User: The target is a bacterial HTH-like domain-containing protein.

Target sequence: MNNQIFDAIREALANADESSWTQELHIQVIKYADSLADVTGKEFCEAVQIKDSYFAEFNKMKKIATRLIAAGLDVSRL

Starting binder: SEEEELEEELEEAIEEFEEVLKRGPSPKELLKKKSKILEIILEALDEGMPGSPNVQKLLELFEEFAEALREKKKKS

The predicted pose of the binder on its target:
Amino acid sequence: MNNQIFDAIREALANADESSWTQELHIQVIKYADSLADVTGKEFCEAVQIKDSYFAEFNKMKKIATRLIAAGLDVSRL
Amino acid sequence: SEEEELEEELEEAIEEFEEVLKRGPSPKELLKKKSKILEIILEALDEGMPGSPNVQKLLELFEEFAEALREKKKKS
Repeated sequence: MNNQIFDAIREALANADESSWTQELHIQVIKYADSLADVTGKEFCEAVQIKDSYFAEFNKMKKIATRLIAAGLDVSRL
Repeated sequence: SEEEELEEELEEAIEEFEEVLKRGPSPKELLKKKSKILEIILEALDEGMPGSPNVQKLLELFEEFAEALREKKKKS
């Protein structure tokens, strides 16, 4: 189940411009935040094949996703 | 007031982003503007304005830029 999500995130990051790569990572975490609720930052970084140091941004963006969804963001359109 | 200033900034940004969409932006421009829209939304939420109609418009624009970018990627 989570493999399809991680594959999609890896593809999105591979297509992102170098100058916007980090922001694309943030957007992808927001898009899939509900599905990633049980995933630790360490597991995420390993599955998406990015530096472990990104675990903090992953955790931050999951918290932000909760705020955005409460404000009305429709993640299905991302 | 601070809220009025922020609302004006949101309105100006919304108008700019809507204009960009009408021009048929390149994938690079879509990605850059999508990222900027997100930054503006987060700033407004930090100021305690999640219910603002302008924040709702920015959320919609963020979704539209993301959709447009995905459609362009299908051709590459």

All structures and binding outcomes here are computed rather than measured.

Should A66S be considered a downgrade from the starting template? The binder's Ala66, in helix 3, rests against target Leu78.

Reply: No, it is a predicted upgrade and becomes the template. Ser66 keeps the Leu78 contact, while binder Phe62 leaves target Ile27. A small polar side chain may suit this spot, though no new contact explains the gain.

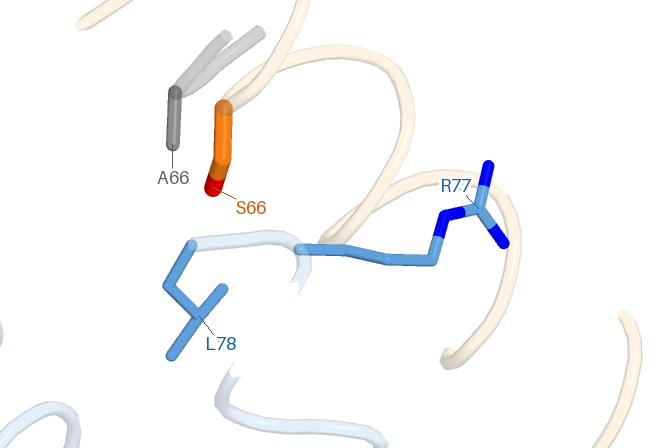
A66S beside target Arg77 and Leu78, with the old side chain gray, the new one orange and target residues blue. Here and below, any dashes link polar atoms that lie close in one sampled model; the text follows the consensus of the predictions, so the two can differ.

User: Binder Glu3, in helix 1, has no lasting target contact. Does E3Q reduce predicted affinity?

Reply: No, it seems steady, so the template stays. Gln3 is also off the interface, although binder Ser35 loses a hydrogen bond to target Gln23.

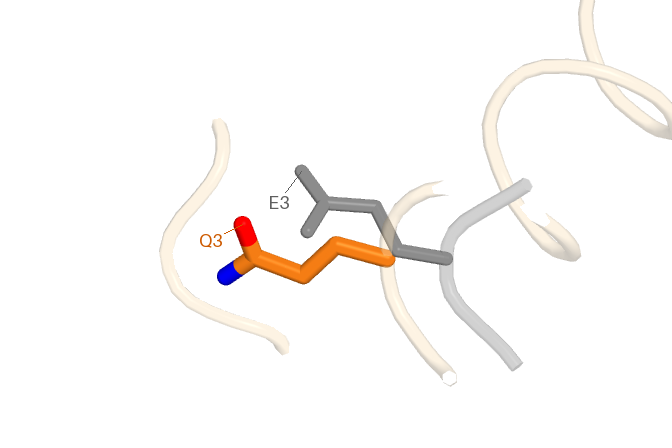
E3Q, with no target residue near enough to draw.

User: Binder Ser66 touches target Leu78. Does S66Y improve or worsen modelled binding?

Reply: It worsens it. Tyr66 meets target Ile27 and Leu78 and hydrogen-bonds to the Leu78 backbone, but binder Lys34 loses Ile27. The ring may disturb neighbouring packing.

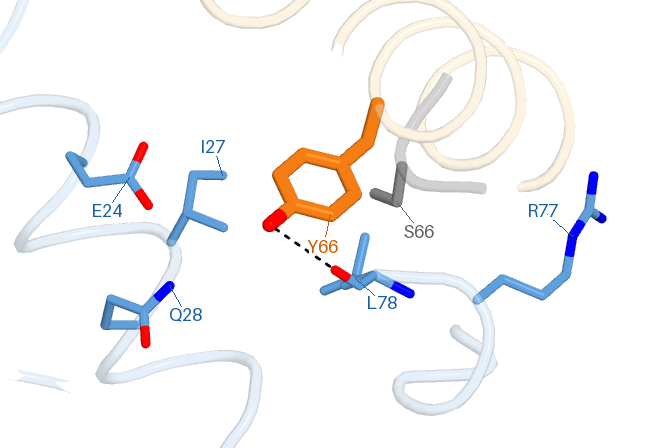
S66Y with target Glu24, Ile27, Gln28, Arg77 and Leu78.

User: Binder Asp46, in helix 2, forms a salt bridge with target Arg67. Is D46M a downgrade?

Reply: Yes, a large predicted one. The mutant cannot be placed reliably on the target. Methionine is uncharged, which suggests that the salt bridge anchors the binder.

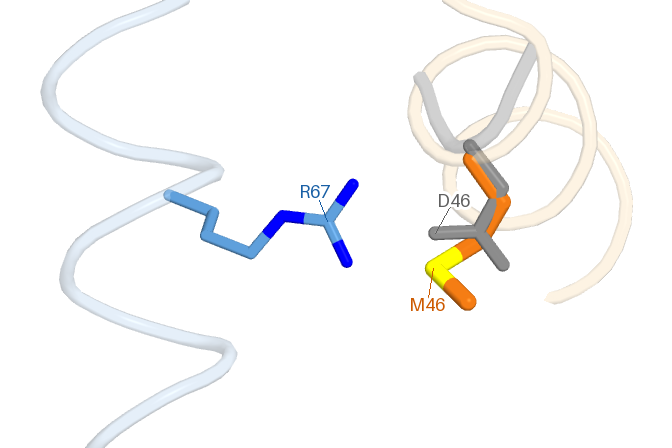
D46M laid onto the earlier design's pose, with target Arg67.

User: In helix 3, binder Glu63 touches target Leu73, Asp74 and Arg77, with a hydrogen bond to the Asp74 backbone and a salt bridge to Arg77. Does E63W reduce affinity?

Reply: Yes, predicted affinity falls sharply, and no dependable binding arrangement emerges. Tryptophan is probably too bulky to sit against this target loop.

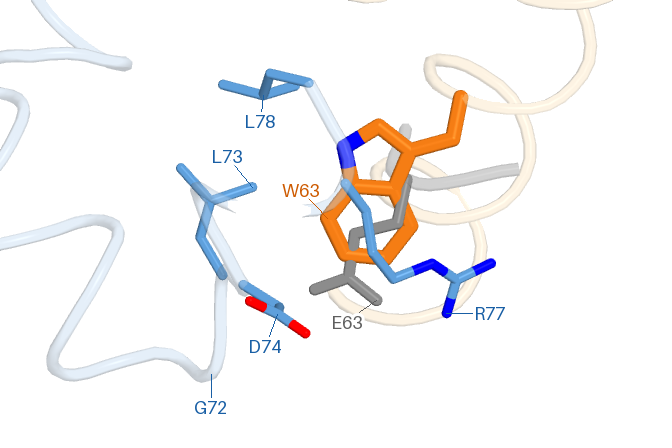
E63W with target Gly72, Leu73, Asp74, Arg77 and Leu78.

User: Binder Lys73, late in helix 3, has no consistent target partner. Does K73R improve or worsen binding?

Reply: It greatly improves predicted binding, and this mutant becomes the template. Arg73 forms a salt bridge with target Glu24, plausibly because its longer reach and broad guanidinium group engage the carboxylate better. Meanwhile, binder Arg70 approaches the similarly charged target Lys31, and binder Ser35 loses its hydrogen bond to target Gln23.

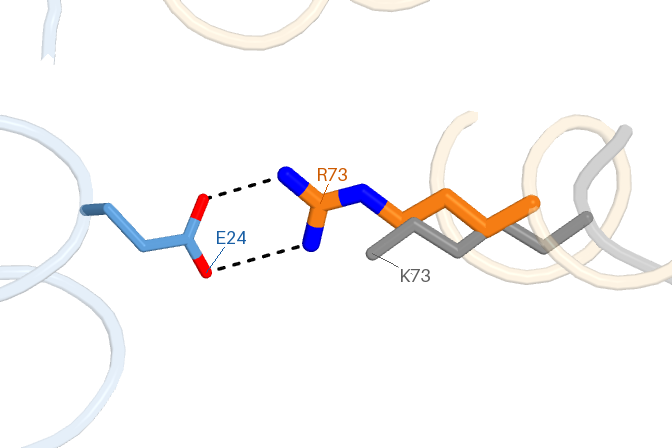
K73R with target Glu24.

User: Should S66T count as a downgrade? Binder Ser66 lies against target Leu78.

Reply: Yes, a severe one in the predictions, with no trustworthy placement. Threonine's branch near the backbone may crowd the site or strain the helix. Size alone cannot explain it, since tyrosine does less harm on the earlier template.

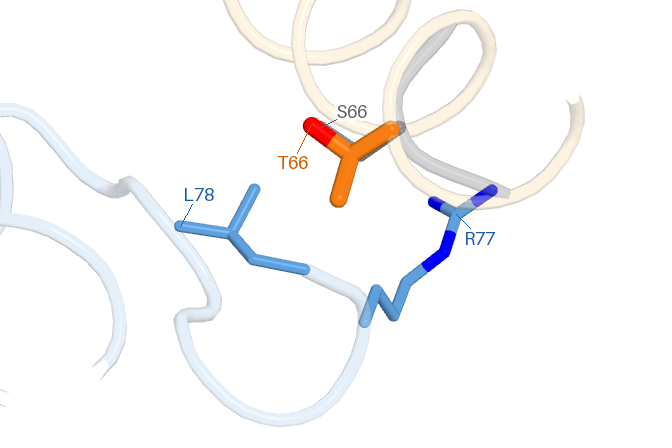
S66T laid onto the earlier design's pose, with target Arg77 and Leu78.

User: Binder Lys28, in helix 2, grazes target Asp17 and Ser19. Does K28Y reduce affinity?

Reply: Yes, computed affinity seems to decrease. Tyr28 skims the same residues, and binder Arg70 is no longer near target Lys31. These contacts explain little, though losing a positive charge near Asp17 may matter.

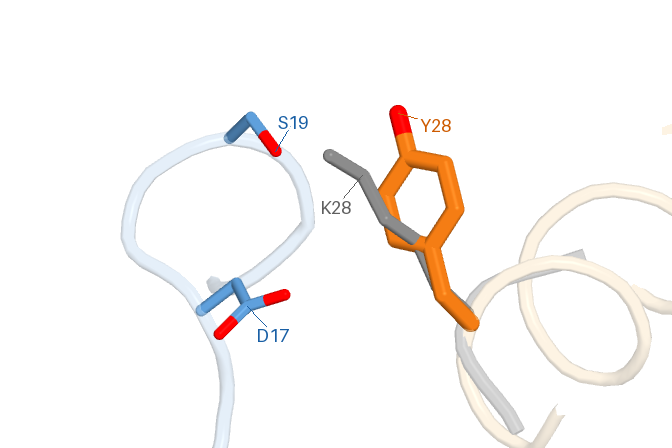
K28Y with target Asp17 and Ser19.

User: Binder Leu31, in helix 2, nestles against target Ser20, Gln23 and Ile27. Does L31W help or hurt binding?

Reply: It hurts predicted binding badly. Trp31 keeps only Gln23, which binder Ser35 stops touching. The large ring probably cannot fit where leucine does.

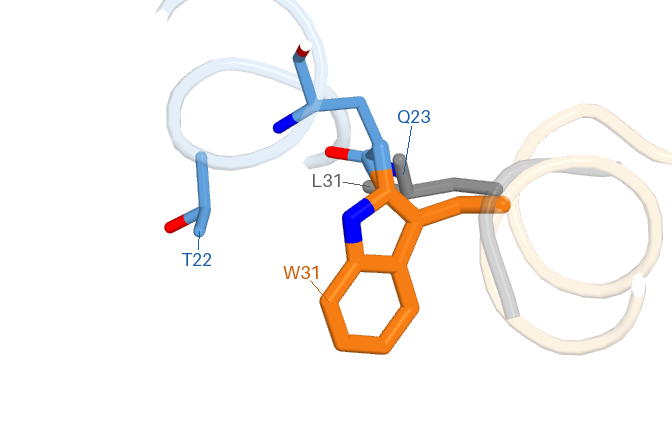
L31W with target Thr22 and Gln23, the old binder laid onto the new pose.

User: Is E63N a downgrade? It replaces the binder glutamate that engages target Leu73, Asp74 and Arg77.

Reply: Yes, a large one is predicted. Asn63 merely touches Arg77. Binder Leu42 gains target Leu68, but binder Ser35 and Leu38 lose target Gln23 and Ile30, respectively, and binder Arg70 loses its hydrogen bond to the Arg77 backbone. Asparagine, a poor helix former, may unsettle the wider interface.

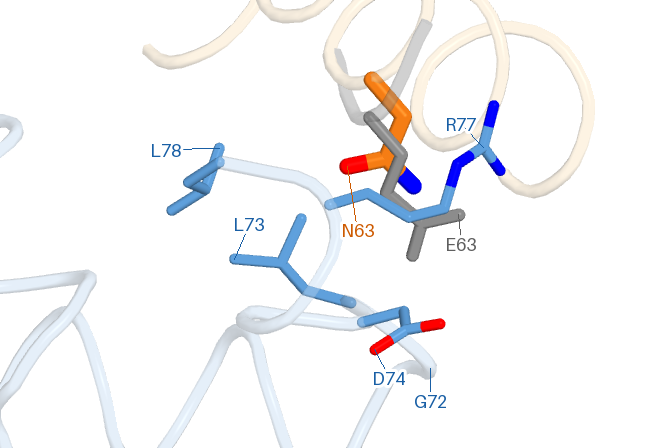
E63N with target Gly72, Leu73, Asp74, Arg77 and Leu78.

User: Binder Ser35, in helix 2, contacts target Gln23. Does S35E reduce affinity?

Reply: No, predicted affinity increases, and the edit joins the template. Glu35 keeps Gln23 and hydrogen-bonds to target His26, although binder Leu38 loses target Ile30. The longer side chain likely helps by reaching the histidine.

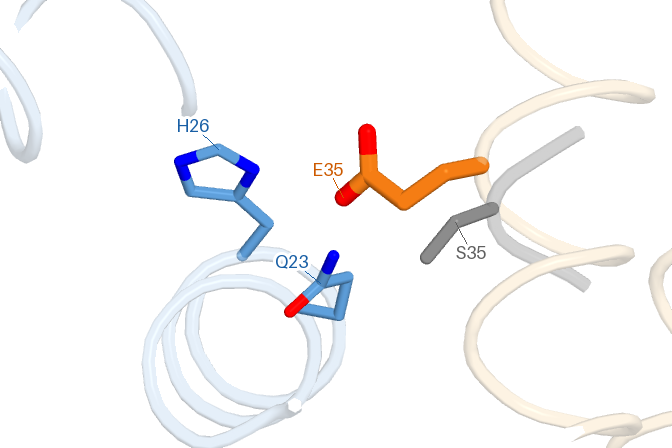
S35E with target Gln23 and His26.

User: Binder Glu3 still lacks a steady target contact. Does E3Q improve or worsen binding on this template?

Reply: Neither; it looks neutral in the predictions and is not kept. Gln3 finds no partner, and binder Leu38 regains target Ile30 without evident benefit.

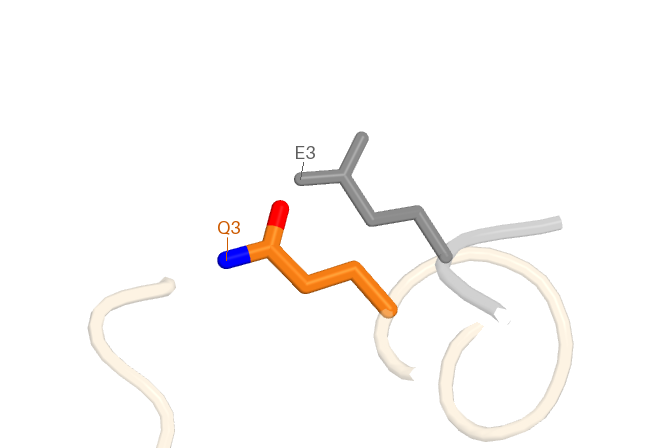
E3Q, with no target residue within drawing range.

User: Binder Lys34, in helix 2, leans on target Ile27. Should K34N be considered a downgrade?

Reply: Yes, a predicted downgrade. Asn34 only brushes Ile27, and binder Leu31 loses it. Binder Glu60 loses its salt bridge to target Arg77, while binder Glu67 and Arg70 gain packing against target Arg77 and Leu78, respectively. Lysine's long hydrocarbon stem probably covers Ile27 better.

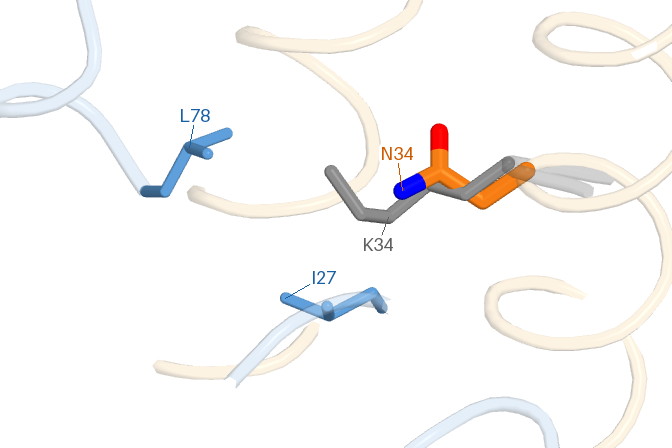
K34N with target Ile27 and Leu78.

User: Binder Glu9, in helix 1, makes no stable target contact. Does E9V reduce affinity?

Reply: No, modelled affinity seems steady, and the template is unchanged. Val9 also lies outside the interface, which is probably why.

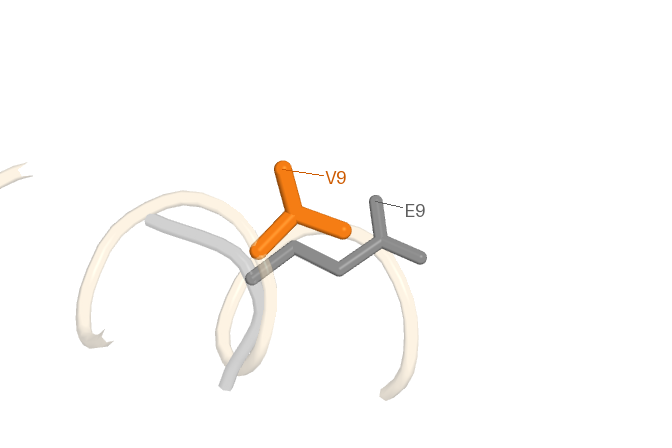
E9V, with no target residue close enough to show.

User: Does E63V improve or worsen binding? Binder Glu63 still touches target Leu73 and bonds to Asp74 and Arg77.

Reply: Neither; the prediction is neutral, and Glu63 stays. Val63 only rests against Arg77, so glutamate's polar bonds appear dispensable here. Compact, nonpolar valine may fit where tryptophan and asparagine do not, though this template also differs by carrying Glu35.

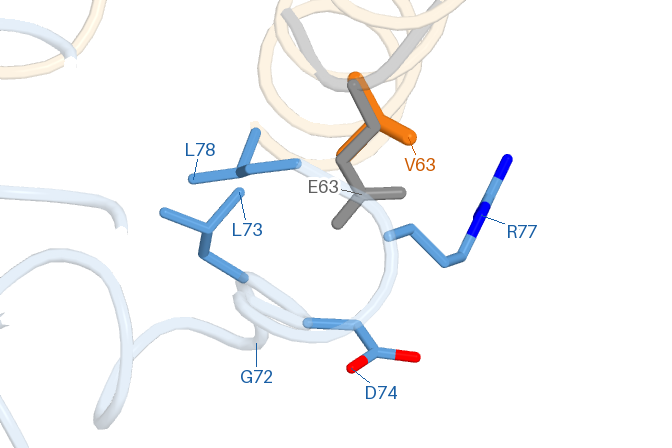
E63V with target Gly72, Leu73, Asp74, Arg77 and Leu78.

User: Binder Glu19, in helix 1, has no regular target partner. Is E19K a downgrade?

Reply: No, it is predicted to be essentially a lateral move and is not kept. Lys19 has no partner either, so the charge reversal likely goes unfelt.

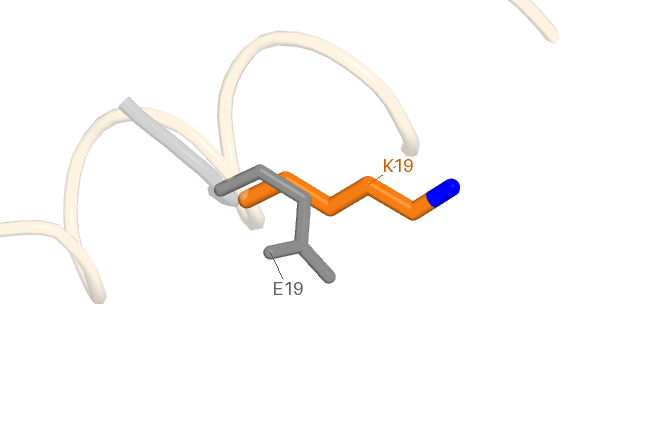
E19K, with no target residue nearby to draw.

User: Which design is best overall?

Reply: The template carrying A66S, K73R and S35E. It is predicted to bind far better than the starting binder, with a confidently modelled interface.

Final binder: SEEEELEEELEEAIEEFEEVLKRGPSPKELLKKKEKILEIILEALDEGMPGSPNVQKLLELFEEFSEALREKRKKS

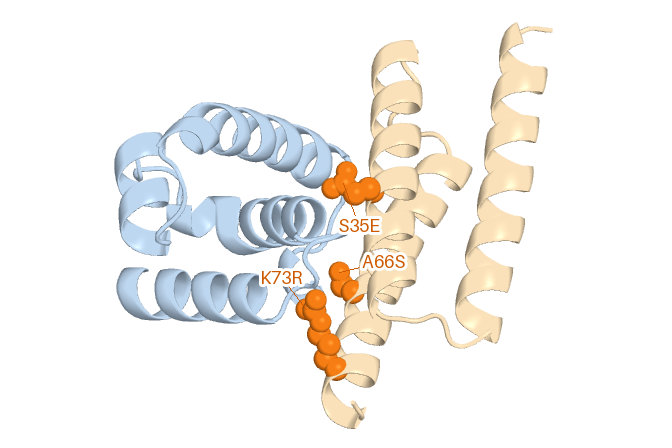
The final complex, with the target pale blue, the binder pale orange and side chains that differ from the start as orange spheres.

User: What does this target want from a binder?

Reply: The predictions favor nonpolar packing from helices 2 and 3, bordered by well-matched polar partners. On the binder, that means an acid at 46 for target Arg67, arginine at 73 for target Glu24, and glutamate at 35 for target His26. They also favor binder Leu31 and Lys34 over target Ile27, a small, unbranched serine at 66 against target Leu78, and lysine over tyrosine at 28.

Binder Leu38, Leu42, Leu45, Leu59 and Phe62 cover a target patch that includes Ile64, Leu68, Ala71, Leu73 and Leu78, though no edit tests them. Binder position 63 accepts glutamate or valine beside target Arg77, and the helix 1 edits make little difference.

The predictions argue against tryptophan at 31 or 63, asparagine at 34 or 63, methionine at 46, and threonine or tyrosine at 66.